The target is a bacterial DUF433 domain-containing protein.

Target sequence: MRDNELLRRVEVNPRVMLGKPVVRGTRIPVEQILRKLAQNIAPDEIIADFPQLVLDDVRAALEYAARLAGHFVVLSESGVRIRPLR

Starting minibinder: SGKYFDALILIGAKAAKKLKKALESGENLSPQEEFHLKVITLAAFEASYNFLKNGKIEEAKKALGVMDEIVKAVEKYQPSKKEAIKLYEEINQ

Predicted structure:
């Protein structure tokens, strides 16, 4: 999936959560998704807690974080890779 | 599976390195970019801290390299580790 399609799911709006990145159309901060992933909570359990989310919203949160770090995410059945932007 | 956790740990390591490099080189990050990189870095720190607290040594080892980079980056951007620990505890609430 192209990086810019996932990134469109993340909104940064000064009037929403003081400019914190959120999932578009919601007030769910990207950082809350990242914190649950840090606890090794599976995406389907995250979605159970935030039913307005779909899997691509969780992927978008990761892609936003990777983009800020100068990278992009490649998820496969065999694992995960991150690669530099360029 | 844990591939999403693995991705966050790898991203956290790169975020910590970007913060460290910006501090050392004088690279300009916007205040928003700096804040968000700190949050990403501290989420990876939370992962390693929680694993150590719960005796999950293999998961903690996976995050240890990221944890070292996080501590170094936070020390460069904040004057004390106490502030970094407080931020970590606030995020954990």
């Amino acid at each position: 999936m192209r990086d810019n399609e996932l990134l469109r799911r993340v909104e940064v709006n000064p009037r929403v959560m003081l400019g914190k990145p959120v999932v578009r159309g919601t007030r769910i901060p990207v950082e809350q998704i990242l914190r649950k992933l840090a606890q090794n909570i599976a995406p389907d359990e995250i979605i159970a807690d935030f039913p307005q989310l779909v899997l691509d919203d969780v992927r978008a949160a990761l892609e936003y974080a990777a983009r800020l770090a100068g990278h992009f995410v490649v998820l496969s059945e065999s694992g995960v890779r991150i690669r530099p932007l360029r | 599976s844990g591939k999403y956790f693995d991705a966050l740990i790898l991203i956290g390591a790169k975020a910590a390195k970007k913060l460290k490099k910006a501090l050392e080189s004088g690279e300009n990050l916007s205040p928003q970019e700096e804040f968000h990189l700190k949050v990403i870095t501290l989420a990876a720190f939370e992962a390693s801290y929680n694993f150590l607290k719960n005796g999950k040594i293999e998961e903690a080892k996976k995050a240890l390299g990221v944890m070292d980079e996080i501590v170094k980056a936070v020390e460069k951007y904040q004057p004390s580790k106490k502030e970094a620990i407080k931020l970590y505890e606030e995020i954990n609430q």

All structures and outcomes here come from a prediction model, with nothing measured in the laboratory.

Consider K3L/N50H/Q93E. Relative to the parent (the best design so far, here the starting one), predicted affinity is sharply lowered. Binder K3, in helix 1, hydrogen-bonds to the backbone of target S76 and rests against G79, whereas binder N50 only grazes the target and Q93 has no steady contact. Losing the lysine is a plausible cause, but the variant cannot be placed reliably on the target.

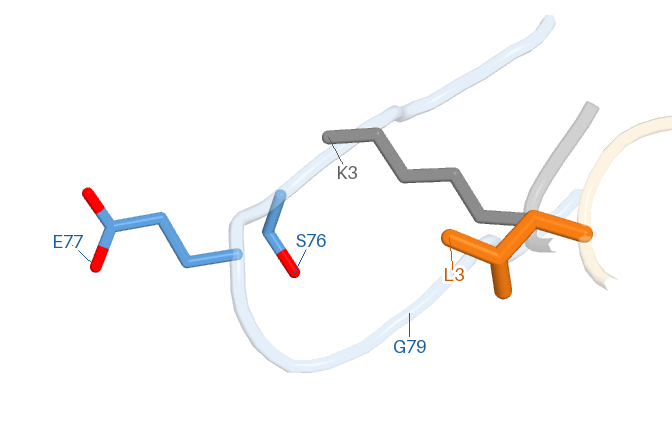
K3L overlaid on the parent's pose near target S76, E77 and G79, with the old side chain gray, the new one orange and target residues blue. Here and below, any dashes link polar atoms that lie close in one sampled model; the description keeps to bonds found in a majority of the models.

Versus the parent, I91L is predicted to bind about equally well, and it is not kept. The backbone of binder I91, in helix 4, hydrogen-bonds to target R35, while leucine makes no lasting contact. That bond appears dispensable.

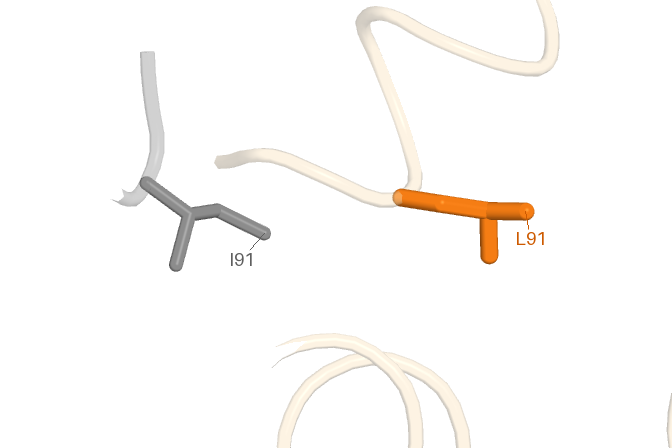
I91L, with the parent overlaid on the new pose and no target residue close enough to draw.

The G2H/A7M/L10I form is expected to grip the target far less tightly. In the parent, A7 sits against target L62 and V80, and binder L10 against target I82. Methionine may be too large for the space alanine occupies, although the variant has no dependable pose and the substitutions are not separated.

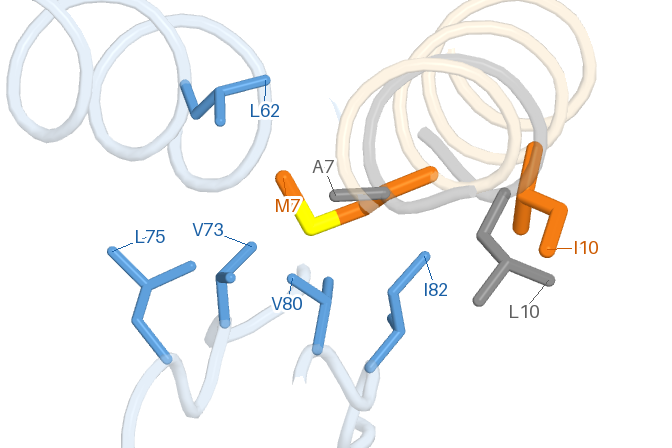
A7M and L10I among target L62, V73, L75, V80 and I82.

The A7P/H36F/E46R variant is compared with the parent, and its predicted binding is judged much worse. No clear binding mode emerges. Proline could distort helix 1 where it meets target L62 and V80. In helix 2, phenylalanine cannot reproduce the hydrogen bond from H36 to target Y64, and R46 would bring positive charge near target R35.

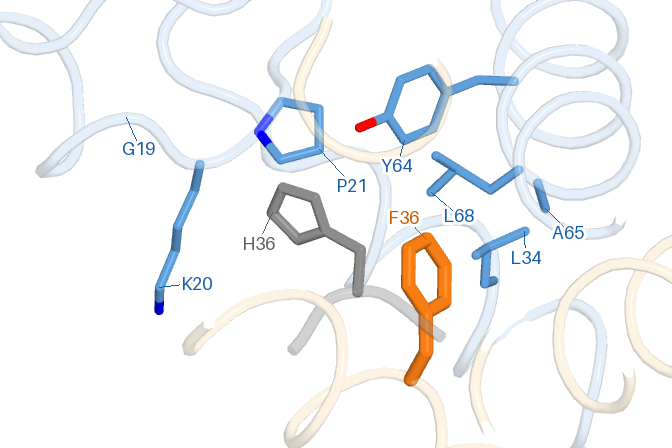
H36F overlaid on the parent's pose near target P21, Y64, A65 and L68.

Consider I91E. Computed affinity falls below the parent's, and the binder's placement becomes uncertain. Glutamate might seem a natural partner for target R35, but no salt bridge can be established. Since leucine is tolerated here, the likelier problem is exchanging a hydrophobic side chain for a charged one.

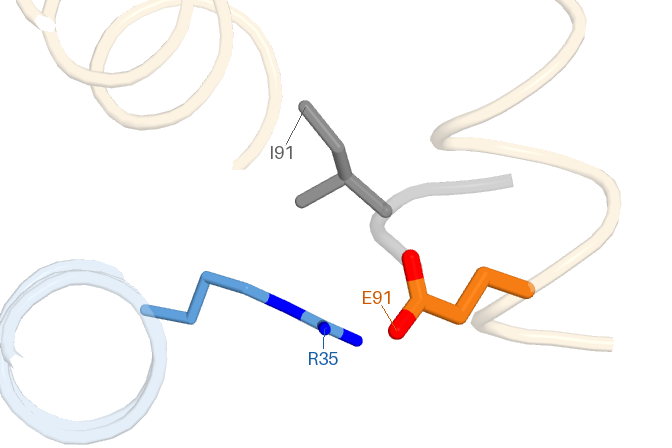
I91E overlaid on the parent's pose beside target R35.

Versus the parent, F35Y is predicted to bind better, and it becomes the new parent. Binder F35, in helix 2, only brushes target E31. Tyrosine keeps the ring and adds a hydroxyl, a good donor for a carboxylate, and the resulting hydrogen bond to E31 probably explains the gain. Binder F51 also settles against target N40.

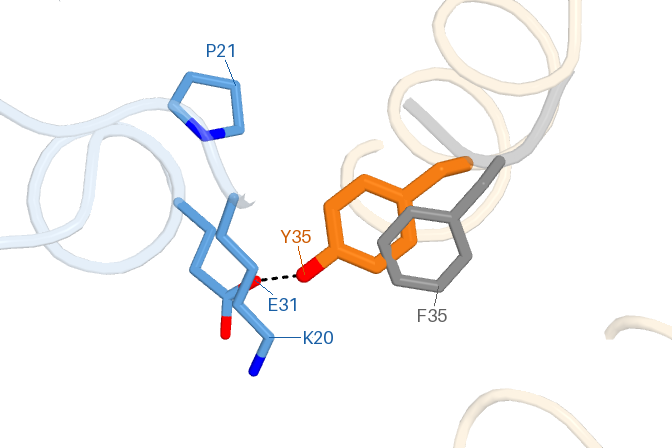
F35Y beside target K20, P21 and E31.

The G2N/L10E/Q32E form is modelled as gripping the target less tightly. Binder L10 covers target V80 and I82, two hydrophobic strand residues, while E10 retains only I82. A carboxylate seems poorly suited to this surface. Binder positions 2 and 32 make only glancing contacts before and after.

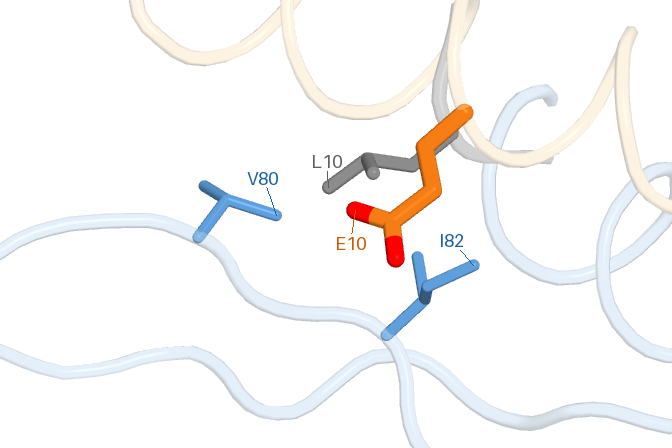
L10E beside target V80 and I82.

When K3L/I11Y/Y35D is set against the parent, its computed binding is far worse. The variant has no trustworthy pose, and all three substitutions alter interface residues. Binder K3 and Y35 hydrogen-bond to target S76 and E31, respectively, and aspartate could repel E31. Binder I11 fits against target L62, A65 and A66, where tyrosine may be too bulky.

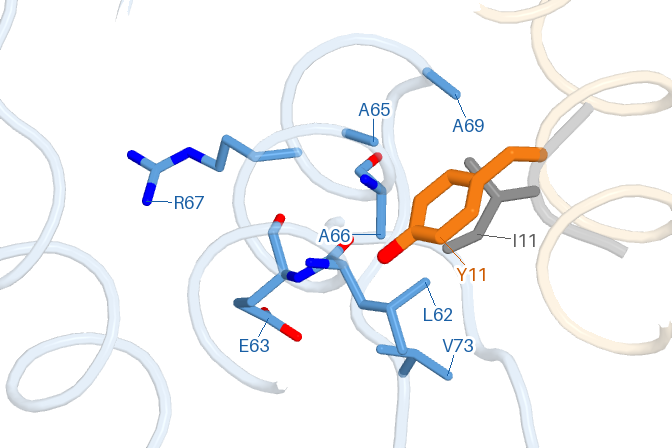
I11Y overlaid on the parent's pose near target L62, A65, A66 and V73.

Consider F5Q/E33L/V39T. Predicted affinity is raised, and all three substitutions are carried forward. Binder F5 lies against target A38 and N40, whereas Q5 touches N40 and hydrogen-bonds to it. Binder L33 makes a hydrophobic contact with target L68, which glutamate scarcely reaches, and binder position 39 stays marginal. The polar match, the nonpolar match or both may supply the gain.

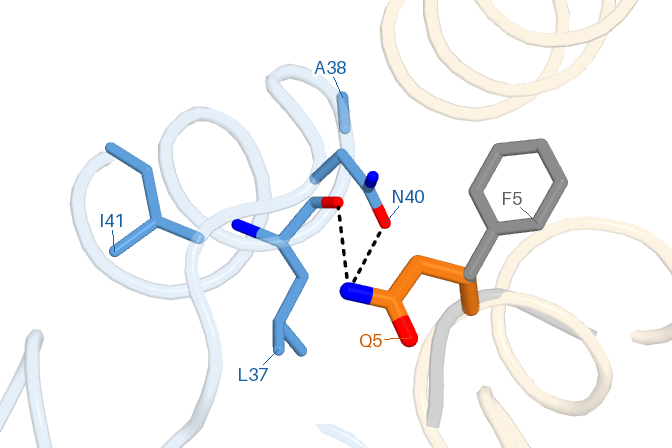
F5Q near target L37, A38, N40 and I41.

Versus this new parent, L10E/H36F/D68E is expected to bind worse. Binder E10 again gives up target V80. Binder F36 keeps histidine's contacts with target P21 and L68 and adds V30, Y64 and A65, but binder I40 loses target L68. Binder position 68, in helix 3, has no steady contact in either form, so suspicion falls on the other two substitutions.

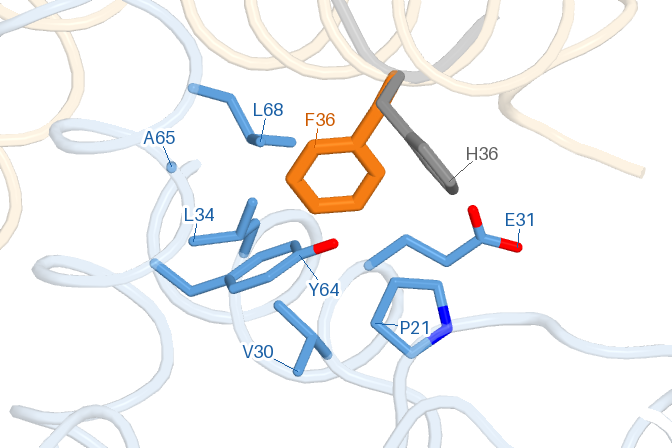
H36F among target P21, V30, Y64, A65 and L68.

The Q5F/K14L/A63K form is predicted to hold the target much less tightly. Restoring F5 removes the hydrogen bond to target N40. Binder L14 meets target H71 and I82 as lysine does, and binder position 63 stays out of the interface. Elsewhere, binder Y4 and E46 lose target L37 and A38, respectively, while binder L8 gains target L34. These modest shifts do not fully explain so large a drop.

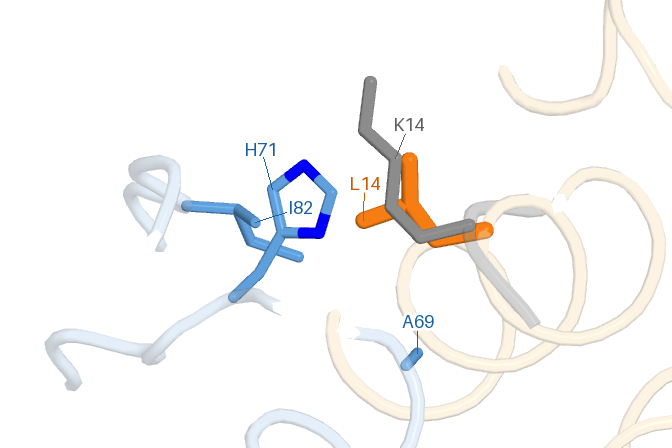
K14L near target A69, H71 and I82.

The K3I/T39N/K56L variant is assessed against the parent, and its modelled binding is far worse. It finds no convincing position on the target. Binder T39 and K56 are peripheral in the parent, while K3 lies on target L75 and bonds to the S76 backbone. Replacing K3 is again the leading suspect.

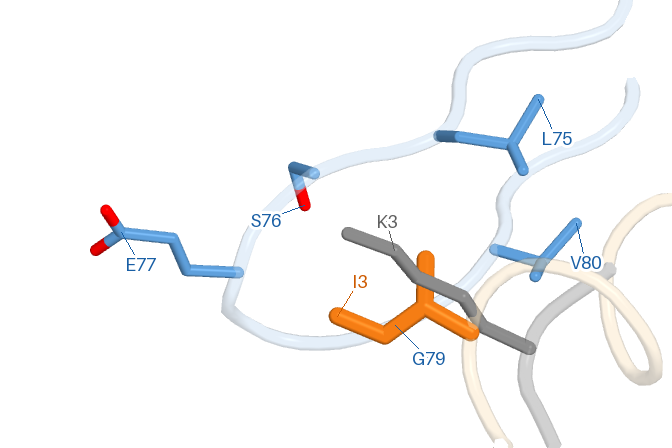
K3I overlaid on the parent's pose near target L75, S76 and V80.

Consider G2N/Q32E/A47T. Computed affinity rises, and this variant becomes the parent. Binder positions 2 and 32 have no persistent contacts before or after. In helix 2, T47 rests on target A38 as alanine does, while binder Y4 loses target V58. The larger threonine may fit more snugly, but the contacts offer no clear explanation.

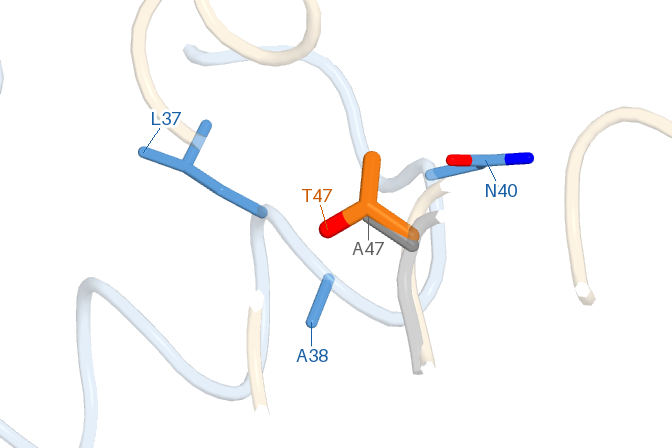
A47T near target L37, A38 and N40.

Versus the parent, H36F alone is predicted to bind worse. Phenylalanine reaches beyond target P21 and L68 to V30, E31, L34, Y64 and A65, yet binder I40 once more loses target L68. The larger ring may disturb its neighbor's packing, so touching more of the target need not mean fitting it better.

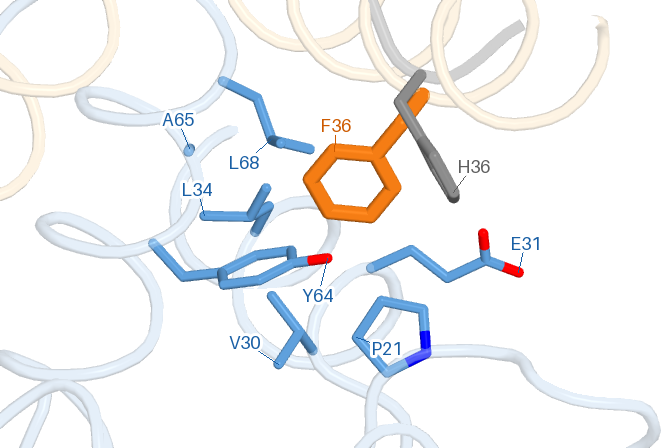
H36F among target P21, V30, E31, L34, Y64, A65 and L68.

The K14F/Y35Q/I40V form has a far weaker predicted grip. The parent uses K14 against target H71 and I82, Y35 against target E31, and I40 against target A65 and L68. Added bulk at the first site or shorter reach at the others could be responsible, but the new pose is too uncertain to tell.

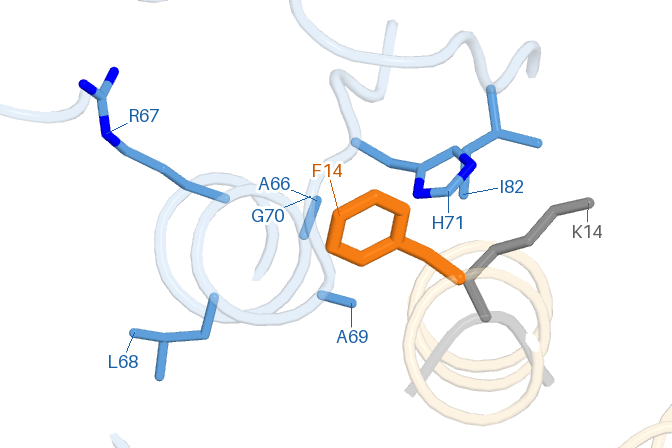
K14F overlaid on the parent's pose near target A69, H71 and I82.

The K3V/A15G/F51Y variant is weighed against the parent, and its predicted binding is judged far worse. Valine would relieve the like-charge pairing of binder K3 with target R59, but its side chain cannot hydrogen-bond to the target S76 backbone. Glycine may loosen helix 1 near target A69, and tyrosine adds a hydroxyl where binder F51 meets target N40. Without a reliable pose, these remain possibilities.

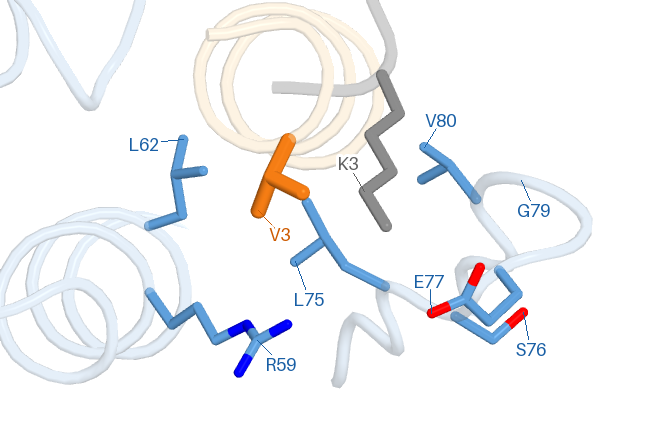
K3V overlaid on the parent's pose near target R59, L75 and S76.

Consider L33V/Y35F/I40V. Computed affinity is much lower than the parent's. Each side chain is trimmed. Binder V33 hardly reaches target L68, and binder V40 loses it while keeping target A65. Binder F35 touches target E31 without the hydrogen bond. New hydrogen bonds from binder Q5 to target N40 and from binder K18 to the target L68 backbone apparently cannot compensate.

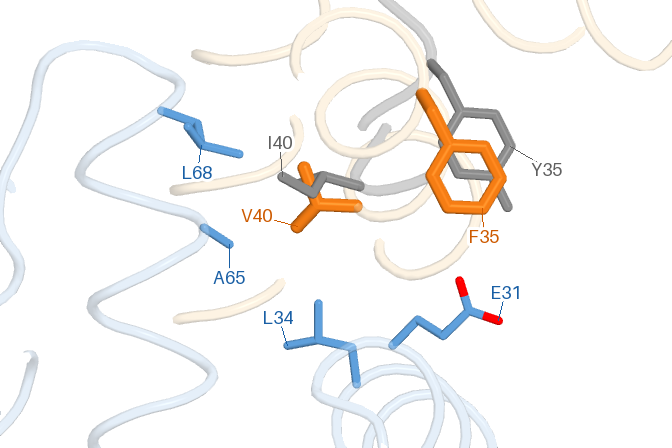
I40V and Y35F near target E31, L34, A65 and L68.

Versus the parent, L10E alone is expected to bind far worse. Glutamate keeps target I82 but loses V80, and the neighboring binder I11 trades target V73 for I82. This supports the inference that the hydrophobic strand surface accommodates a carboxylate poorly, and L10E could account for the earlier decline with G2N/L10E/Q32E.

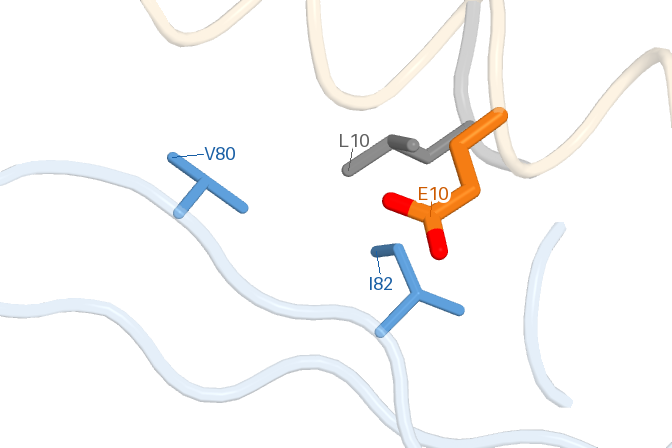
L10E next to target V80 and I82.

The best design overall carries G2N/F5Q/Q32E/E33L/F35Y/V39T/A47T. It is predicted to bind far better than the starting minibinder, and its interface is modelled with confidence.

Final sequence: SNKYQDALILIGAKAAKKLKKALESGENLSPELEYHLKTITLAAFETSYNFLKNGKIEEAKKALGVMDEIVKAVEKYQPSKKEAIKLYEEINQ

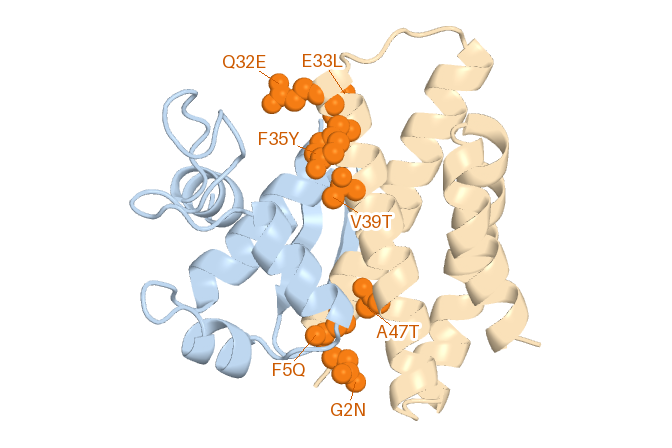
The final complex, with the target pale blue, the binder pale orange and the side chains that differ from the start as orange spheres.

The predictions favor a binder that lays two helices across the target's hydrophobic surface. In helix 1, aromatic Y4, small A7 and aliphatic L8 and I11 gather around target L62, while binder L10 covers target V80 and I82. In helix 2, L33, L37 and I40 meet target L68, where leucine and isoleucine seem to offer reach that valine lacks, and histidine suits binder position 36 better than phenylalanine. Polar target groups appear to want hydrogen-bond partners: binder Y35 for target E31, binder Q5 for target N40 or the I41 backbone, and binder K3 for the target S76 backbone. Of those three, only the tyrosine is supported by a single substitution. Binder T47, on target A38, likewise arrives as part of a group.

The predictions argue most directly against glutamate at binder positions 10 and 91 and phenylalanine at 36. With less certainty, since the substitutions come in combinations, they also disfavor aliphatic replacements for K3, proline or glycine within helix 1, extra bulk at 7 and 11, hydrophobic replacements for K14, and shorter side chains at 33 and 40.